The target is cytochrome c from Candidatus Methylospira mobilis.

Target sequence: MGLFNMDMGMGMHMEGDIARGEHVAISTCAACHGRYGISSSDTIPNLAGQQAMYLYGALTAYRDKVRHVQVMTDVASKLSERDIADVTAYYAHLPDRKW

Starting minibinder sequence: QLHTVKLRLRRLPGDRVRVQVRVEDPDGRANNLDEVMPVSEVAQFPPEVRAHLEELLARLRASGSGAPVERTPRLAIPLNIGPKDPVDDAAMAQ

Co-folded model of the target and the binder:
Amino acid sequence: MGLFNMDMGMGMHMEGDIARGEHVAISTCAACHGRYGISSSDTIPNLAGQQAMYLYGALTAYRDKVRHVQVMTDVASKLSERDIADVTAYYAHLPDRKW
Amino acid sequence: QLHTVKLRLRRLPGDRVRVQVRVEDPDGRANNLDEVMPVSEVAQFPPEVRAHLEELLARLRASGSGAPVERTPRLAIPLNIGPKDPVDDAAMAQ
């Protein structure tokens, strides 16, 4: 919740709902990135613990076809603005995996 | 102030790379990036990070293997460690 706080007056994006974001993650992202944002593949990035604004920007860039990875563009095109805010808040709040 | 920065690159099909950056902060907060991007986007990283990533990319091209390559430089890095994206990085910085 806190990463998208609008109290700065600069709010360029919606506050994310972590609980709803978990539902979005399970249904849309987890097959590749893991339910907890730790992928089982060396070729699929982990999402856990990245900053929510960065994840939000990356996902909107896929949706808007500024960035091109076909599977991610397809996934992002089906997400509402609220879905993107929620799922990025969810993954951002998870502990990362050190490497 | 200098930070220990862990950098890893793995070559992917289709002229893409997986770029992993982890900044280990003495205060215990880690800042990380883990993304798949076209090789051409490596040139858009901040100069200090970019120089090391370009060297890693050269090692990947020379080796021809699928194994990742790594470096662990000490860098003075701002919080924004990713490539410039006109939407993402500018919005966060302002």
């Amino acid at each position: 919740m806190g990463l998208f706080n609008m109290d700065m007056g600069m709010g360029m994006h919606m506050e994310g709902d972590i609980a709803r974001g978990e539902h979005v993650a399970i249904s849309t992202c987890a097959a590749c990135h893991g339910r907890y944002g730790i992928s089982s593949s060396d070729t699929i990035p982990n999402l856990a613990g990245q900053q929510a604004m960065y994840l939000y920007g990356a996902l909107t860039a896929y949706r808007d076809k500024v960035r091109h990875v076909q599977v991610m563009t397809d996934v992002a095109s089906k997400l509402s603005e609220r879905d993107i805010a929620d799922v990025t808040a969810y993954y951002a709040h998870l502990p990362d995996r050190k490497w | 102030q200098l930070h220990t920065v862990k950098l890893r690159l793995r070559r992917l099909p289709g002229d893409r790379v997986r770029v992993q950056v982890r900044v280990e902060d003495p205060d215990g907060r880690a800042n990380n990036l883990d993304e798949v991007m076209p090789v051409s986007e490596v040139a858009q990283f901040p100069p200090e990070v970019r120089a090391h990533l370009e060297e890693l990319l050269a090692r990947l091209r020379a080796s021809g293997s699928g194994a990742p390559v790594e470096r662990t430089p000490r860098l003075a890095i701002p919080l924004n460690i990713g490539p410039k994206d006109p939407v993402d990085d500018a919005a966060m910085a302002q």

All structures and outcomes here come from computational prediction and scoring, and none has been confirmed by experiment.

The first round mutates binder Asn31, a residue of the third strand that only grazes target Gln51, to Thr. The variant is inferior by the score, so the starting design remains the baseline. No reliable binding pose emerges, and so marginal an original contact does little to explain the decline.

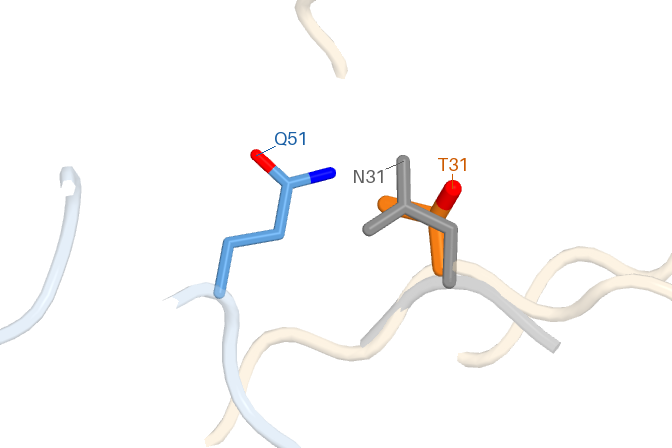
Binder Asn31 to Thr beside target Gln51, with the old side chain in gray, the new one in orange and the target in blue. Each close-up shows one of several predicted models, with close polar atoms joined by dashes; the discussion ignores those that don't recur across predictions.

The second round combines Arg10 to Asn with Asp34 to Glu. On the binder's first strand, Arg10 forms a salt bridge with target Asp42; on the third, Asp34 rests against target Pro45 and makes backbone-mediated hydrogen bonds with Asn46 and Gln50. The pair is predicted to diminish binding and is dropped. The complex cannot be modelled with confidence, and either the lost charge or the longer acid could be responsible.

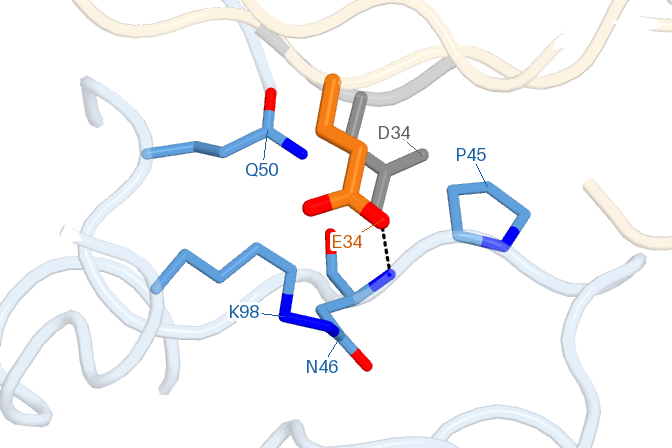
Binder Asp34 to Glu, with target Pro45, Asn46, Gln50 and Lys98.

Next, binder Lys6, which lies against target Trp99 and hydrogen bonds to its backbone, is mutated to Leu. The predicted effect is negative, and Lys6 stays. The variant's placement is uncertain, but a leucine side chain cannot donate a hydrogen bond, which suggests that hydrophobic contact alone is insufficient at this first-strand position.

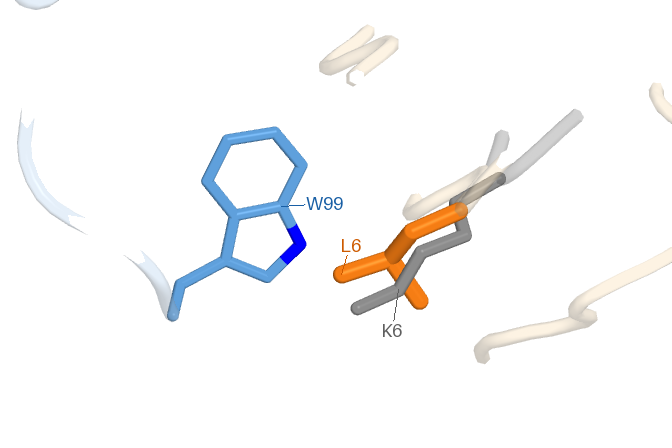
Binder Lys6 to Leu beside target Trp99.

Round four mutates Lys6 to Arg, Asn31 to Leu and Leu33 to Glu, at binder positions that respectively hold target Trp99, brush Gln51 and lean on Tyr54. By the score, this combination is far inferior, and it is discarded. With no dependable pose to inspect, a charge placed against the tyrosine ring is one plausible cause, inseparable from the other mutations.

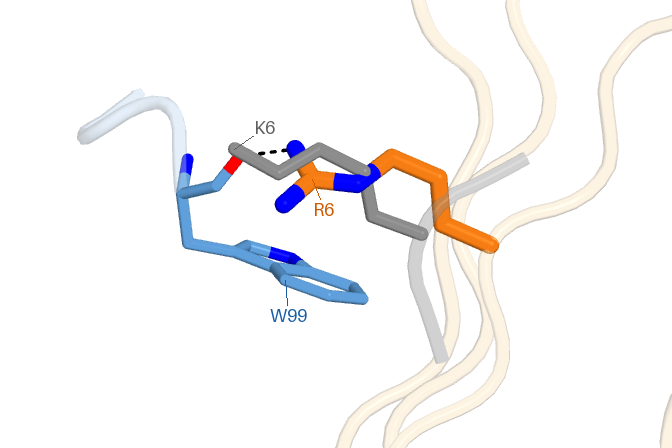
Binder Lys6 to Arg beside target Trp99.

In a binder loop, Gly82 makes glancing contact with target Tyr54, and round five mutates it to Pro. The predicted effect is neutral, leaving the baseline in place. The binder shifts, and the proline finds no lasting partner on the target, so it apparently adds nothing to the interface.

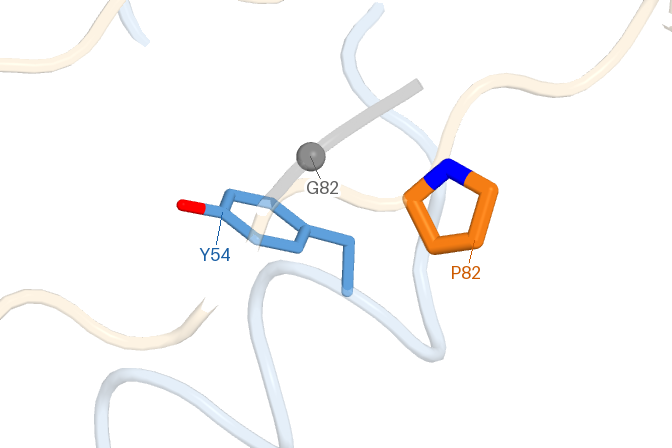
Binder Gly82 to Pro near target Tyr54.

Round six pairs Arg10 to Lys with Glu35 to Ala. Binder Arg10 bridges to target Asp42, while Glu35, on the binder's third strand, pairs with target Arg67 and both touches and hydrogen bonds to Tyr54. Binding is predicted to diminish, and neither mutation is kept. No trustworthy pose results. Since lysine preserves its position's charge and alanine does not, loss of the acid is the likelier cause.

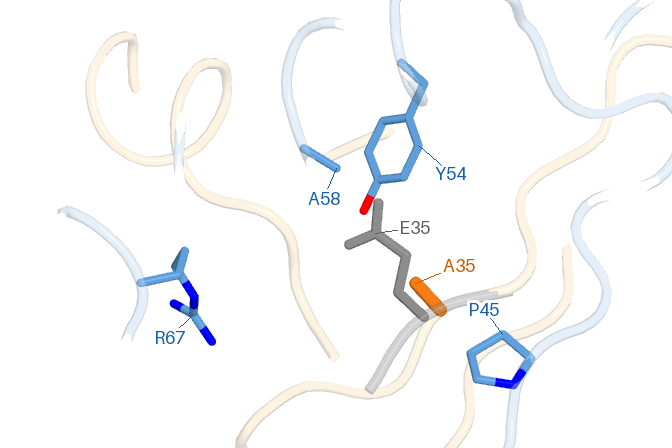
Binder Glu35 to Ala, with target Pro45, Tyr54, Ala58 and Arg67.

Round seven returns to binder Gly82, at the fringe of target Tyr54, and mutates it to Phe. This is predicted to boost binding and becomes the baseline. The new ring lies against target Gln51 and Tyr54, probably covering surface that glycine leaves exposed. Nearby, binder Asn31 gains a hydrogen bond to target Gln51, and binder Asn32 settles against target Gln50.

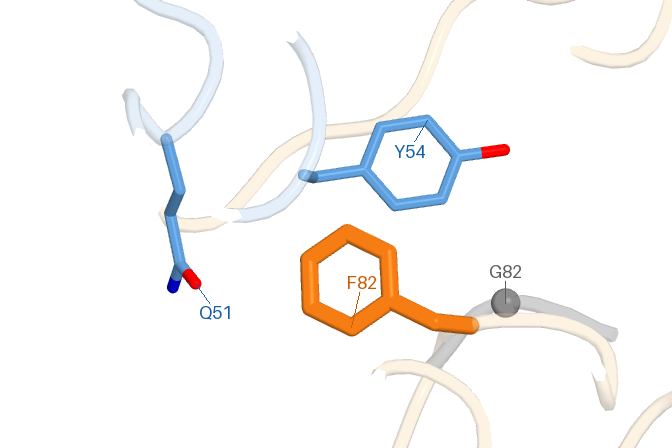
Binder Gly82 to Phe, with target Gln51 and Tyr54.

Glu35 to Asp and Pro86 to Leu follow together. In the current baseline, binder Glu35 forms only its salt bridge with target Arg67, and the binder's loop residue Pro86 touches target Val66. The variant is superior by the score, and both mutations carry forward. In an altered pose, Asp35 keeps the bridge while contacting and hydrogen bonding to target Tyr54, and Leu86 meets target Tyr54, Ala58 and Arg67. Binder Val87 leaves target Val66. The shorter acid may fit better between tyrosine and arginine, although this round cannot apportion the credit.

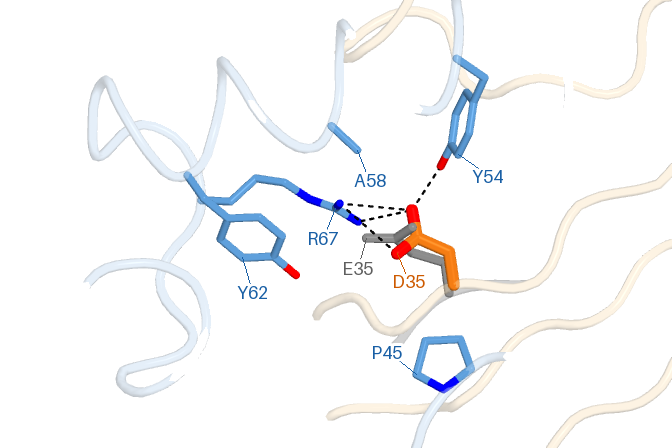
Binder Glu35 to Asp, with target Pro45, Tyr54, Ala58, Tyr62 and Arg67.

Round nine mutates binder Leu86, now against target Tyr54, Ala58 and Arg67, to Glu. Predicted binding is essentially unchanged, and Leu86 remains. The glutamate retains only the Tyr54 contact, implying that leucine's broader hydrophobic footprint contributes little.

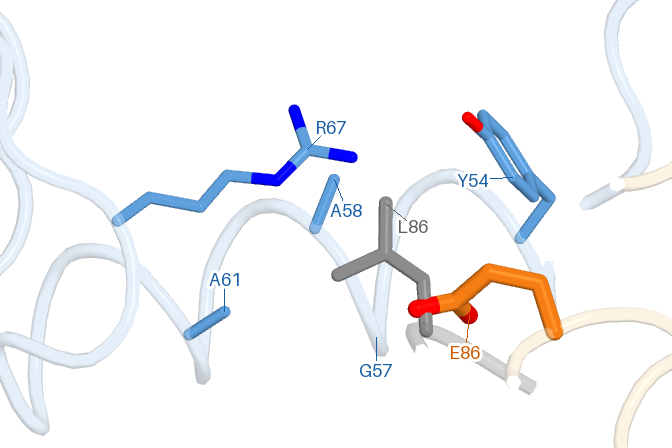
Binder Leu86 to Glu, with target Tyr54, Ala58 and Arg67 among its neighbours.

Round ten introduces Leu33 to Phe, Leu86 to Phe and Ala93 to Leu. Both binder leucines contact target Tyr54, with Leu86 also reaching Ala58 and Arg67, while binder Ala93 skims target Met53. The result is comparable by the score and is not adopted. Phe33 stays on Tyr54, but the binder moves: Phe86 only brushes Met53, Leu93 has no stable partner, and binder Phe82 and Pro83 lose Tyr54. The added bulk seems to rearrange the contacts without improving them.

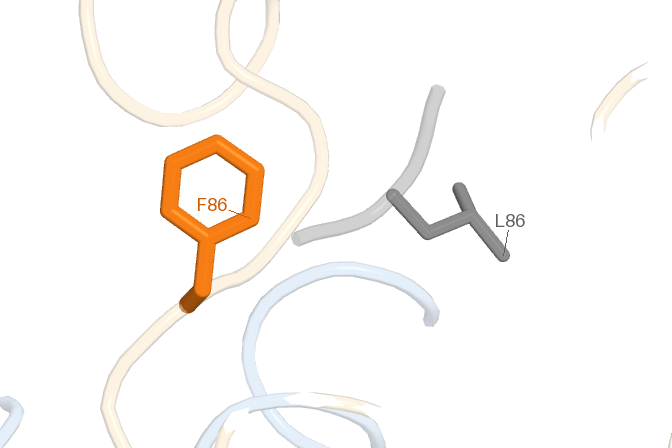
Binder Leu86 to Phe, with the old binder superimposed on the new pose and no target residue close enough to draw.

In round eleven, the binder receives Arg10 to Glu, Leu33 to Ala and Val36 to Ile, at positions that contact target Asp42, Tyr54 and Pro45, respectively. The predicted effect is strongly negative, and the baseline stands. Glu10 now puts a negative charge beside Asp42, and binder Leu12 loses target Thr43. Ala33 still touches Tyr54, while Ile36 keeps Pro45 and adds a backbone hydrogen bond to target Arg67. Replacing a salt bridge with repulsion is the most plausible cause, though the smaller side chain at position 33 may contribute.

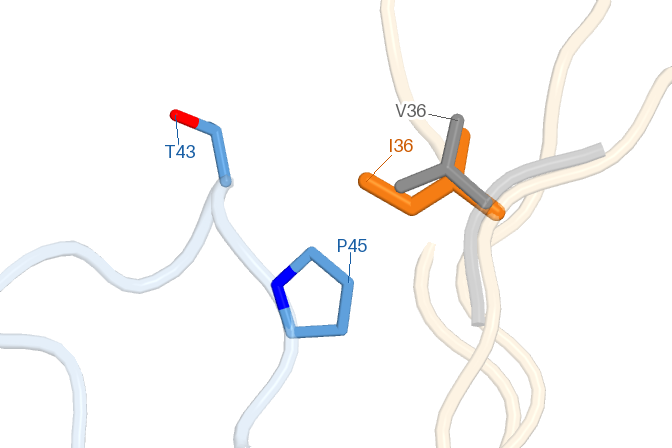
Binder Val36 to Ile, with target Thr43 and Pro45.

Round twelve couples Asn32 to Tyr with Phe82 to Tyr. Binder Asn32 hydrogen bonds to target Asp96, and binder Phe82 covers target Gln51 and Tyr54. The double mutant is inferior by the score and is set aside. Tyr32 trades the hydrogen bond for packing against target Gln50 and Asp96, whereas Tyr82 keeps both its partners and adds a hydrogen bond to Gln51. These contacts offer no clear explanation for the decline.

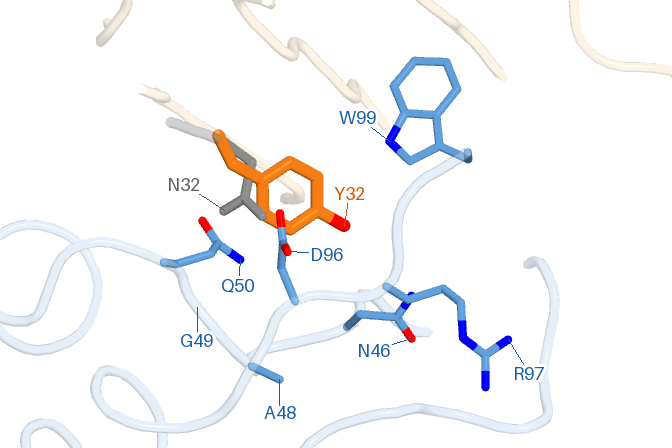
Binder Asn32 to Tyr, with target residues including Gly49, Gln50 and Asp96.

Round thirteen tests Arg10 to Lys alone, at the binder's salt bridge with target Asp42. The predicted effect is negligible, and arginine is retained. Lysine reproduces both the bridge and the packing, suggesting that either positive side chain serves. In hindsight, this points to Glu35 to Ala as the liability in round six, although the baseline there is different.

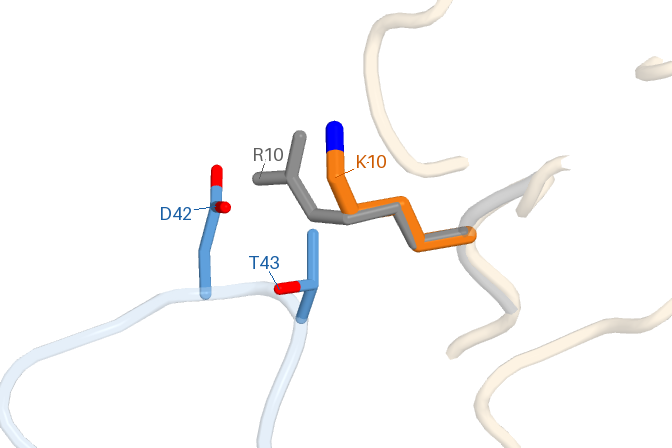
Binder Arg10 to Lys, with target Asp42 and Thr43.

Round fourteen combines Asn32 to Leu, Glu55 to Ile and Leu86 to Glu. Binder Asn32 hydrogen bonds to target Asp96, Glu55 in the binder's second helix has no persistent target contact, and binder Leu86 meets target Tyr54, Ala58 and Arg67. Together they are predicted to boost binding, and all three enter the baseline. Leu32 nestles against target Gly49 and Asp96, Ile55 remains off the interface, and Glu86 merely grazes target Gly57, Val66 and Arg67; binder Pro83 loses target Tyr54. Leucine's fit over the small glycine is a reasonable explanation, given that Leu86 to Glu is neutral alone, but no variant isolates it.

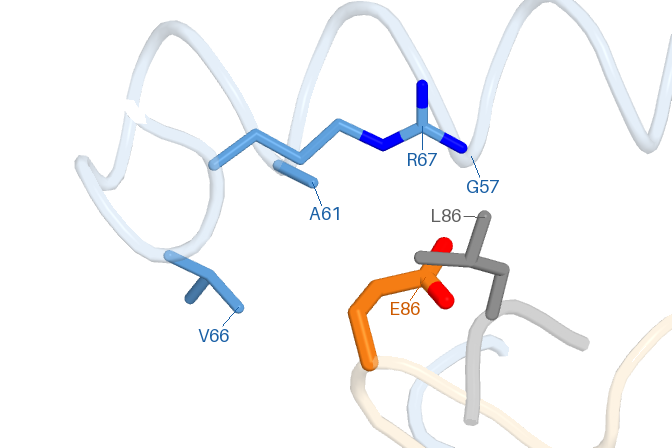
Binder Leu86 to Glu near target Gly57, Ala61, Val66 and Arg67, with the old binder overlaid on the new pose.

Leu7 to Tyr, Leu32 to Phe and Asp34 to Lys make up round fifteen. Binder Leu7 lightly touches target Trp99, binder Leu32 sits on target Gly49 and Asp96, and binder Asp34 engages target Pro45, Asn46 and Gln50. Binding is predicted to diminish sharply, and the set is rejected. Lys34 abandons those partners for a salt bridge with target Asp96 and a hydrogen bond to the Arg97 backbone. Phe32 additionally reaches Gln50, and Tyr7 makes no consistent contact. In the displaced pose, binder Arg18 swaps its hydrogen bond to the backbone of target Asp42 for a salt bridge, and binder Val36 meets target Thr43. The charge reversal may pull the third strand out of position, although the aromatic mutations could share the blame.

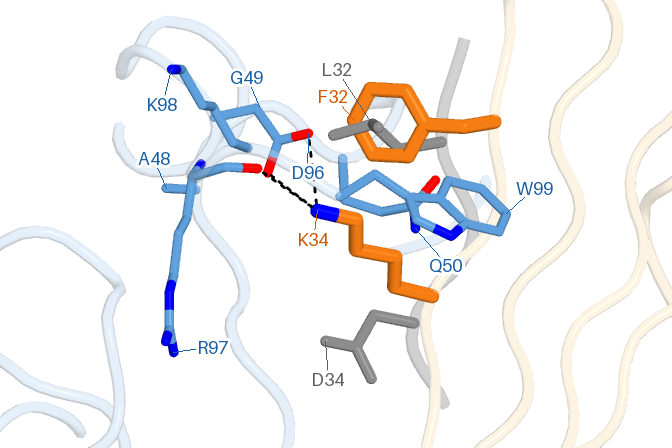
Binder Asp34 to Lys and Leu32 to Phe, with target residues including Gly49, Gln50, Asp96 and Arg97.

On the binder's second strand, Arg18 hydrogen bonds to the backbone of target Asp42, and round sixteen mutates it to Lys. The variant is far inferior by the score, so Arg18 stays. Lysine keeps that bond and even rests against target Asp42 and Thr43, so the contacts do not account for the loss. Arginine's reach and broad hydrogen-bonding head may matter here in a way they do not at position 10.

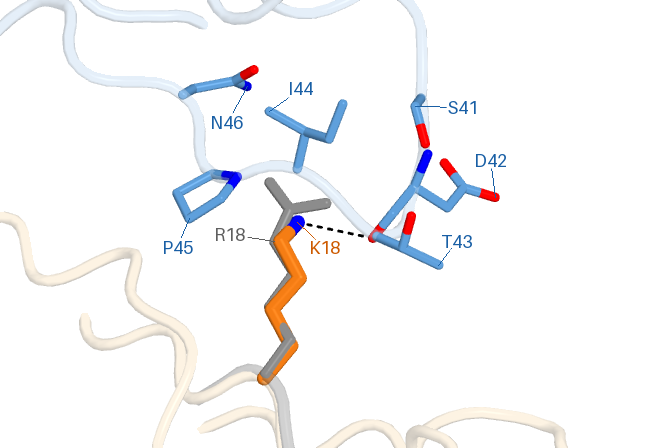
Binder Arg18 to Lys beside the target loop from Ser41 to Asn46.

Round seventeen mutates binder Asp35, which engages target Tyr54 and Arg67, back to Glu. The predicted effect is large and negative, and aspartate is kept. Glutamate makes the same kinds of contact, and binder Asp85 gains a salt bridge to Arg67, so the cause is presumably a subtler matter of geometry. This single mutation isolates a preference for the shorter acid and supports a role for it in round eight.

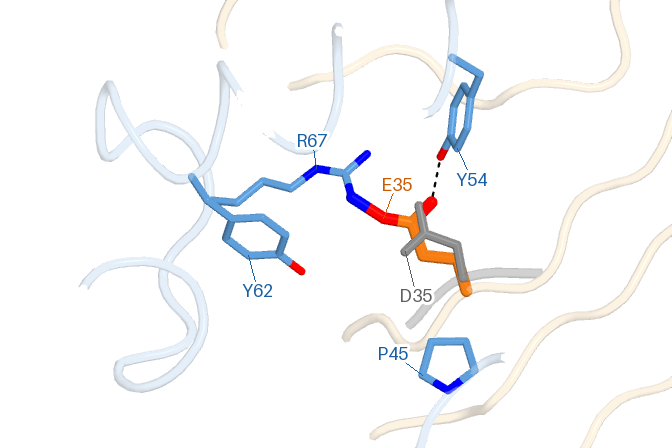
Binder Asp35 to Glu, with target Pro45, Tyr54, Tyr62 and Arg67.

Met92, a binder loop residue with no regular partner on the target, is mutated to Tyr in round eighteen. The two designs are about equal by the score, and the baseline is unchanged. Tyrosine likewise stays clear of the target, which probably explains the indifference.

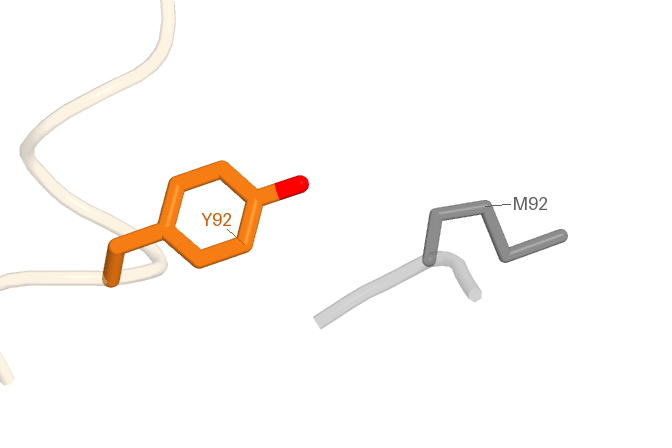
Binder Met92 to Tyr, with the old binder superimposed on the new pose and no target residue within drawing range.

Round nineteen mutates Arg22 to Tyr. This arginine, on the binder's second strand, forms a salt bridge with target Asp96 and lies along Lys98 and Trp99, despite sharing the lysine's charge. The mutation is predicted to diminish binding greatly and is not retained. Tyr22 only brushes target Asn46, and the binder repositions: its Lys6 loses the hydrogen bond to Trp99, its Gln20 leaves that tryptophan, and its Leu32 leaves target Gly49. New contacts from binder Arg18 to target Ser41 and Asp42, and from binder Asn31 to target Ala48, do not compensate. Arg22 therefore appears to anchor the target's C-terminal segment.

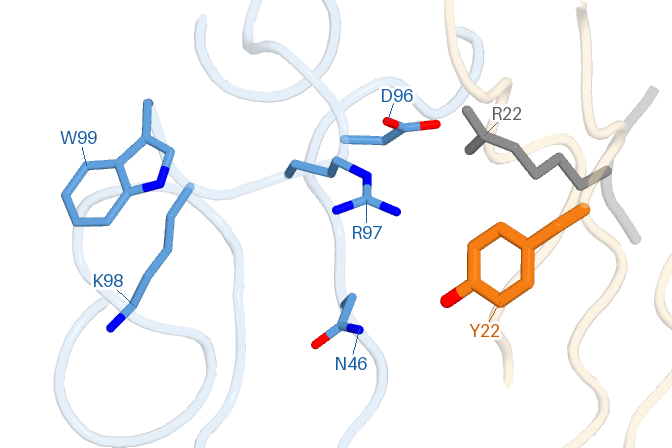
Binder Arg22 to Tyr, with target Asn46, Asp96, Arg97, Lys98 and Trp99.

The best design overall is the baseline from round fourteen, which is far superior to the start by the score and has a confidently predicted interface. Its net mutations are Asn32 to Leu, Glu35 to Asp, Glu55 to Ile, Gly82 to Phe and Pro86 to Glu.

Final sequence: QLHTVKLRLRRLPGDRVRVQVRVEDPDGRANLLDDVMPVSEVAQFPPEVRAHLEILLARLRASGSGAPVERTPRLAIPLNIFPKDEVDDAAMAQ

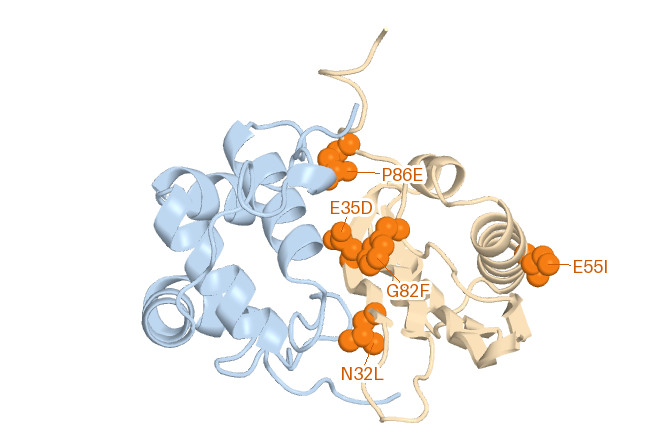
The whole final complex, with the target in pale blue, the binder in pale orange and side chains that differ from the start as orange spheres.

Against this target, the predictions favor an interface carried by three binder strands and one loop residue. At the target's C-terminus, they favor binder Arg22 opposite Asp96, with binder Lys6, Arg8 and Gln20 around Trp99. Facing target Asp42, they accept Arg or Lys at binder position 10 but strongly prefer Arg at 18. Along the third strand, they favor the short Asp35 against target Tyr54 and Arg67, and Asn over Thr at 31. Evidence from combined mutations also supports Asp34, Leu32 and a sizeable hydrophobic residue at 33. In the loop, they favor Phe82 over target Gln51 and Tyr54, whereas binder positions 86 and 92 appear tolerant. They disfavor leucine at 6, tyrosine at 22 and, less certainly, charge reversal at 10 or 34, an acid at 33 and aromatic bulk at 32. Even a mutation that preserves charge can cost much predicted binding, as it does at 18 and 35.